# A nanobody against secoisolariciresinol dehydrogenase

The surface this nanobody covers is mostly greasy: a loop near the target's N-terminus, one face of a helix and a neighboring strand together present a patch of leucines, isoleucines and phenylalanines. The target is secoisolariciresinol dehydrogenase from Pentapetalae, and the sequence used may be only part of the enzyme. All structures and outcomes here come from computation, and none has been measured in the lab.

Target sequence: MSANSSATPITKILDGKVALITGGASGIGESTTRLFVRHGAKVLIVDVQDDFGHSVCKDIGSDSISYIHCDVTNESNVEKAMDMAISKYGKLDIMFNNTGISSNIGSQI

Starting nanobody: QVQLQESGGGLVQAGGSLRLSCAASGSSFIIDAMGWYRQAPGKQREFVAISLESILATAGSVKGRFTISRDNAKNTVYLQMNSLEPEDTAVYYCNVDLGRFLYWGQGTQVTVSA

Residues are numbered sequentially along each chain, not by an antibody scheme. At the start, the binder's A33, I50, N95, D97 and L102 gather around target I13. In CDR2, L52 and I55 lie against target L35 and F36, while framework residues Y37 and F47 cover target K17. A script chooses the swaps, all in the binder, and each variant is compared with the reference, the best design so far.

1. I50P with L56N scores far below the starting design. In CDR2, I50 rests on target I13 and L14, while L56 only grazes target F96. The variant has no reliable pose, so its new contacts are unknown. Proline removes a backbone NH and restricts the chain, which could distort the base of CDR2, though the polar asparagine may contribute too.

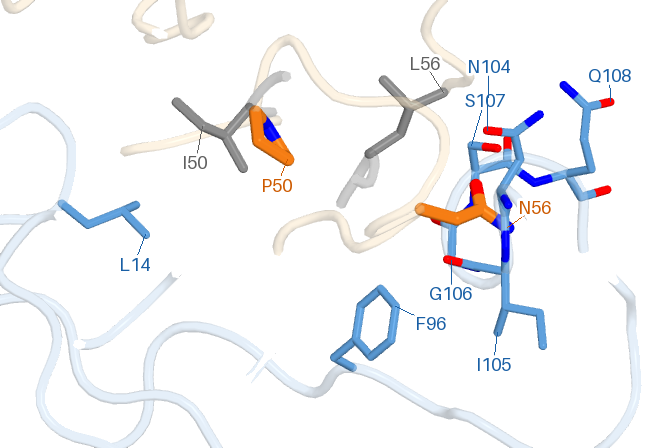
I50P and L56N overlaid on the earlier pose near target L14 and F96, with old side chains gray, new ones orange and target residues blue. Only one of the repeated predictions is pictured each time, with dashes for its possible hydrogen bonds; the text counts only contacts that most of the models share.

2. E53Q and L102K make binding much less likely, by the model. E53 in CDR2 lies against target L35, and L102 in CDR3 against target I13. The model cannot place this variant with confidence. Glutamine keeps glutamate's shape, so the likelier problem is lysine bringing a charge to a hydrophobic contact.

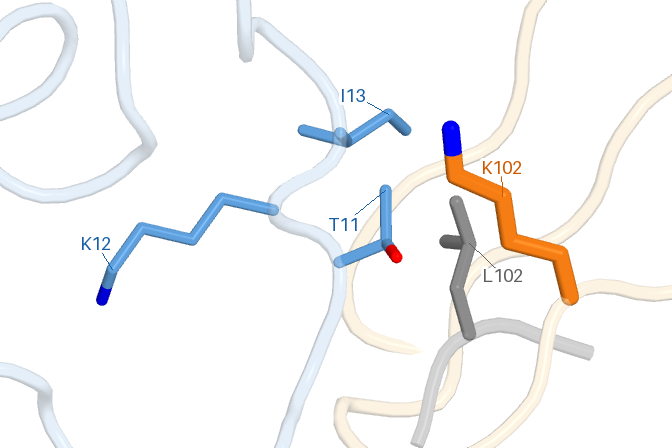
L102K beside target T11, K12 and I13.

3. With T58Y and D97K, predicted affinity increases sharply, and this variant becomes the reference. In CDR2, T58 only brushes target I94, whereas Y58 forms a backbone-to-backbone hydrogen bond with target M95, and neighboring A57 now meets target F36. In CDR3, K97 keeps the contact with target I13 but gives up D97's contact with target K12 and its hydrogen bond to the I13 backbone. Binder Y37 and N95 also let go of I13. Better seating of CDR2 along the target strand may outweigh these losses, but neither swap can be credited alone.

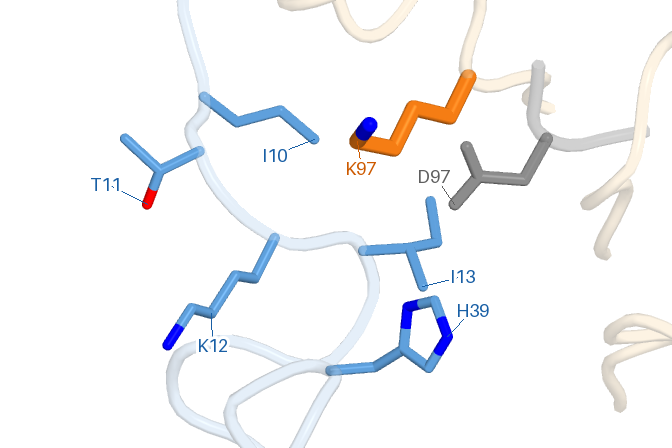
D97K with target residues I10 through I13 and H39.

4. The calculation favors S54G with R100D, and both are carried into the reference. Position 54 in CDR2 has no steady target contact as serine or glycine. Position 100 in CDR3 keeps its backbone hydrogen bond to target I10 despite the charge reversal. The contacts do not explain the gain, though glycine might ease a turn in CDR2.

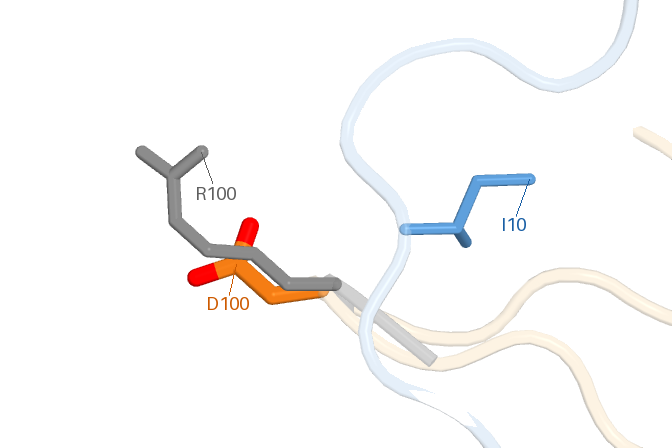
R100D next to target I10.

5. F101H plus Y103D scores below the reference. In CDR3, F101 lies on target T8 and P9, and Y103 on target A7, but neither replacement holds a steady contact. Backbone hydrogen bonds from binder L102 to target T8 and binder W104 to target S6 also disappear, while K97 picks up target H39. The two aromatic rings probably help hold the target's N-terminal strand alongside CDR3.

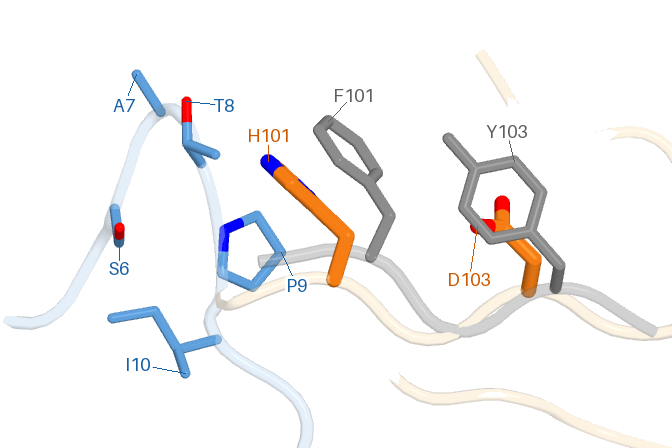
F101H and Y103D along target residues S6 through I10.

6. Y58W and L102Y are strongly disfavored by the calculation. In the reference, Y58 bonds to the backbone of target M95, and L102 combines its backbone bond to target T8 with side-chain contacts to I10 and I13. No dependable pose emerges for the variant. Both replacements are bulkier, so crowding at either site is plausible.

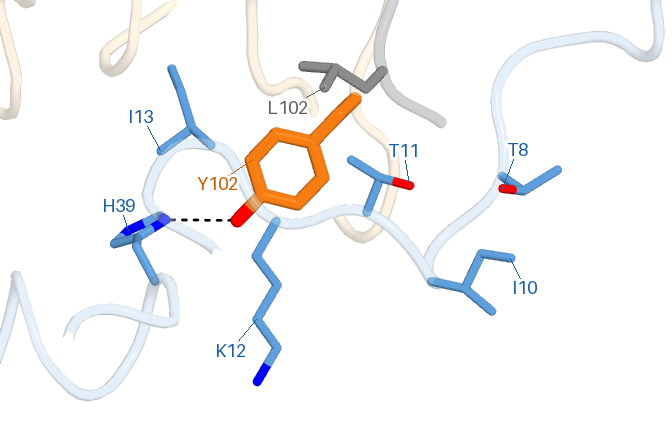
L102Y near target T8, I10 and I13.

7. Predicted affinity decreases steeply with A59F and Y103L. In CDR2, F59 presses against target D93, which A59 hardly reaches, and in CDR3, L103 still touches target A7 as tyrosine does. These contacts give no clear reason for the drop. A greasy ring may be a poor neighbor for aspartate, or leucine a poor substitute for a flat ring on the strand.

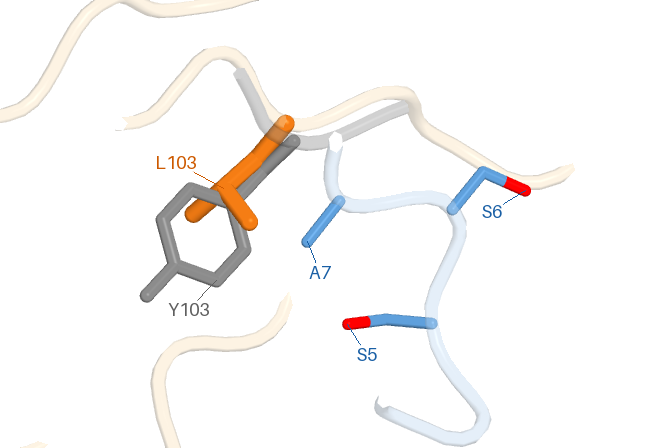
Y103L beside target S5, S6 and A7.

8. The variant carrying I55L and F101Q is far less likely to bind, by the model. I55 sits among target L35, F36 and F96, and F101 covers target T8 and P9. The variant's position on the target is unresolved. Leucine branches differently and may fit the pocket less well, while glutamine removes the ring that lies over the proline.

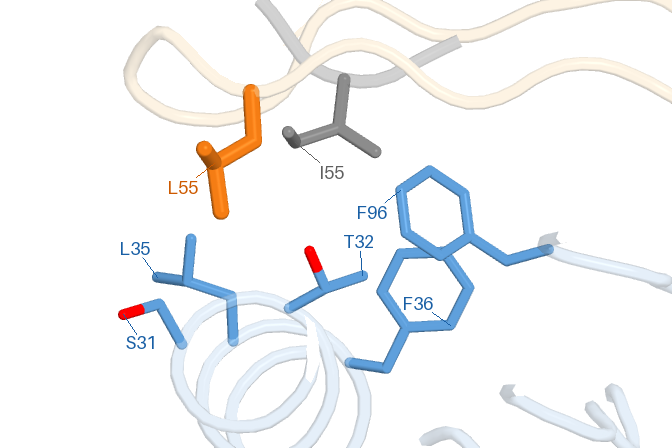
I55L among target L35, F36 and F96.

9. E53K together with D100L scores well below the reference. E53 now both touches target L35 and hydrogen-bonds to target H39, while D100 bonds to target I10 through its backbone. The model finds no convincing pose after the swaps. Lysine cannot accept a hydrogen bond as glutamate can, and leucine adds a greasy group where the reference shows no side-chain packing. Either could matter.

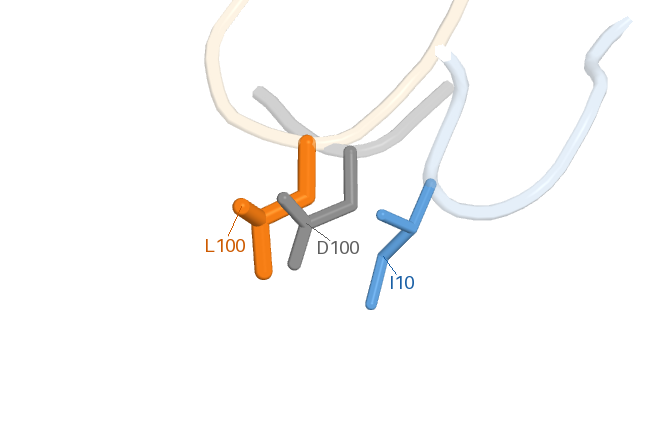
D100L next to target I10.

10. A57F and Y58V bring a large decrease in predicted affinity. The reference has A57 against target F36 and Y58 paired with the backbone of target M95, but the variant cannot be placed reliably. Phenylalanine may be too large for a spot that alanine already fills. Valine also returns position 58 to a small branched side chain, like the original threonine.

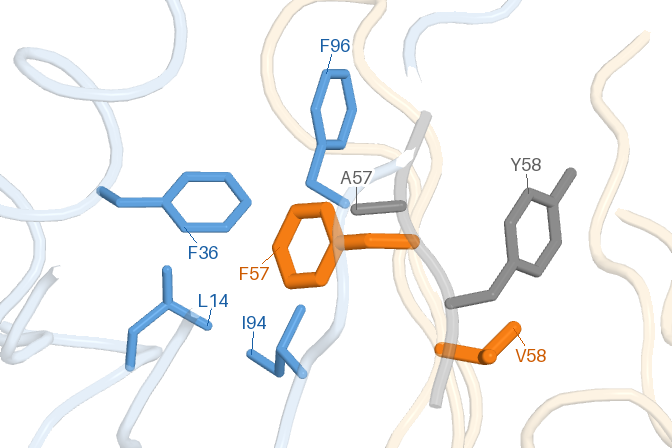
A57F and Y58V near target L14, F36, I94 and F96.

11. The calculation disfavors Y58F with F101S. F58 keeps the backbone bond to target M95, so that bond does not need the tyrosine hydroxyl. S101, however, loses phenylalanine's hold on target T8 and P9, and binder W104 loses its bond to target S6. Binder Y37 regains its bond to the backbone of target I13. As in variant 5, a loosened N-terminal strand seems the likeliest cause.

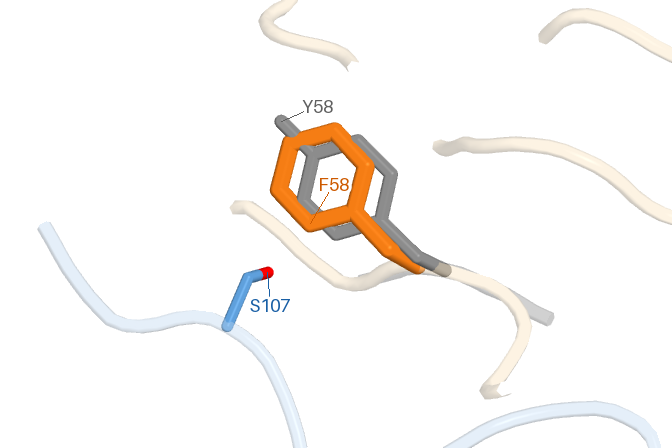
Y58F shown with target S107.

12. L56K with A59I is less likely to bind than the reference, by the model. K56 skims target F96 just as leucine does, and I59 adds only a faint touch on target M95 to the one on D93. Elsewhere, binder K63 meets target G106 and binder K97 meets target I10, but L102 slips off target I13. Trading a hydrophobic contact for peripheral ones may account for the decline.

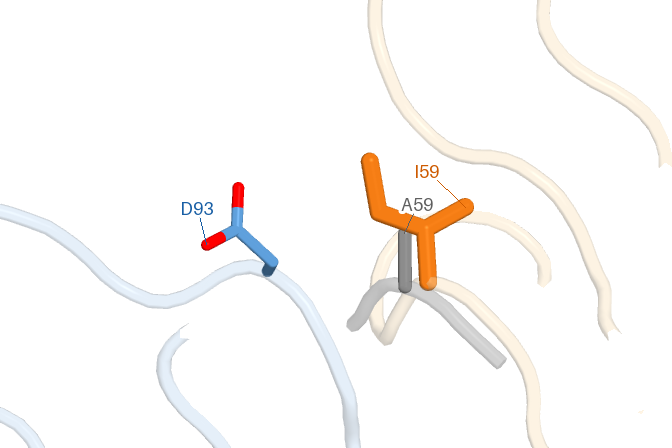
A59I beside target D93.

13. For L52V and D100F, predicted affinity falls a long way. L52 bridges the target's loop and helix, touching I13, L14, L35, F36 and H39, while D100 bonds to the backbone of target I10. The variant has no trustworthy pose. Valine may be too short to span the gap, though this is also another hydrophobic swap at position 100.

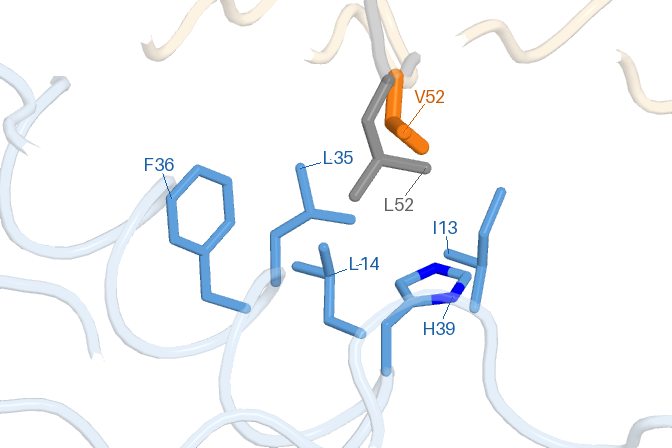
L52V overlaid on the earlier pose among target I13, L14, L35, F36 and H39.

14. L52V, now paired with L56Y, scores far below the reference. Again the model cannot settle on a pose. Since L56 has only a glancing contact with target F96, the shared loss of L52's broad packing is the simplest explanation, although valine is never tested alone.

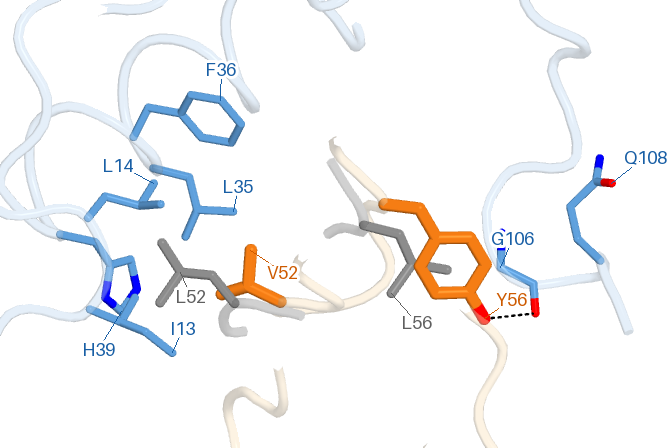
L52V and L56Y with target I13, L14, L35, F36, H39, G106 and Q108.

15. I55V and L102H are disfavored by the calculation. V55 still reaches target L35, F36 and F96, if with a smaller side chain. H102 touches target T11 and I13 but loses leucine's contact with I10 and its backbone bond to T8. That change points to position 102, though looser packing at 55 could contribute.

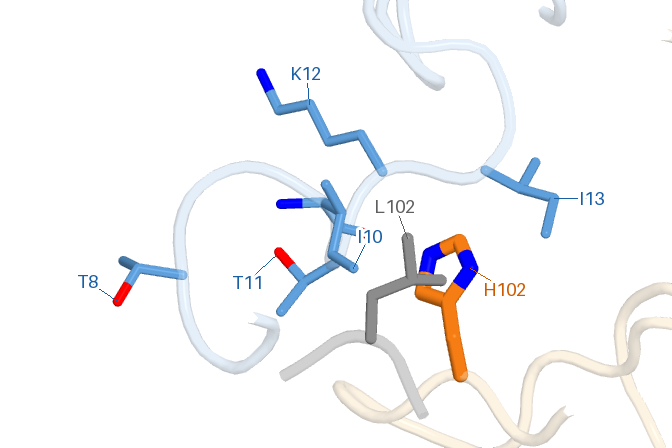
L102H near target T8, I10, T11 and I13.

16. K97T with L102S leaves the nanobody much less likely to bind, by the model. Both original side chains lie against target I13, and L102 also covers target I10. No credible pose is found. Two short polar residues probably leave these isoleucines poorly covered.

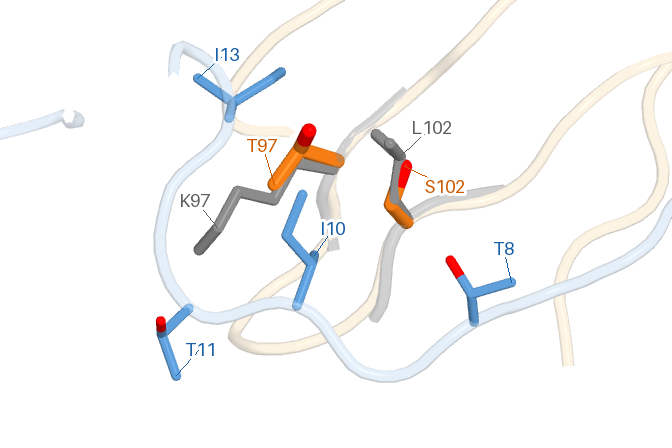
K97T and L102S overlaid on the earlier pose near target T8, I10, T11 and I13.

The best design overall is variant 4, which carries S54G, T58Y, D97K and R100D. It scores far above the start, and its predicted interface is moderately confident.

Final nanobody: QVQLQESGGGLVQAGGSLRLSCAASGSSFIIDAMGWYRQAPGKQREFVAISLEGILAYAGSVKGRFTISRDNAKNTVYLQMNSLEPEDTAVYYCNVKLGDFLYWGQGTQVTVSA

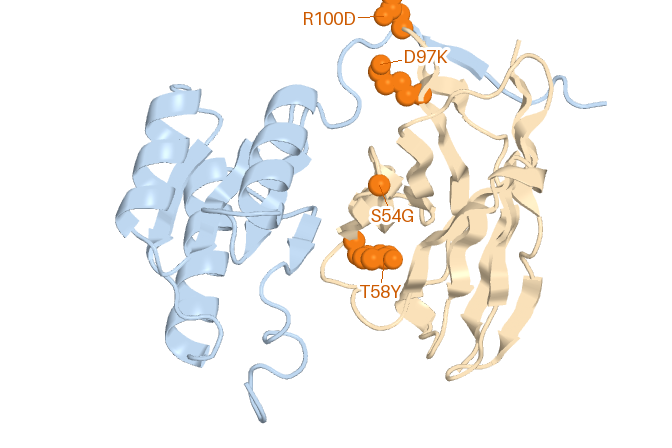
The final complex, with the target pale blue, the binder pale orange and side chains that differ from the start shown as orange spheres.

The predictions favor a binder that covers the target's hydrophobic patch and pairs with its backbone on both sides. Because every variant changes two residues, preferences at single positions remain inferences. In CDR2, the model favors aliphatic I50, L52 and I55 over target I13, L14, L35, F36 and F96, a hydrogen-bond acceptor at 53 for target H39, a small residue at 57, and tyrosine at 58, where the backbone meets target M95. In CDR3, it favors the long lysine at 97 and leucine at 102 against target I13, a polar residue at 100, and aromatic rings at 101 and 103 along target A7 to P9. The changes to avoid, by these predictions, are proline at 50, shortening L52, adding bulk at 57 or 59, putting polar residues at 101, and replacing L102, which fares worse in every variant that alters it.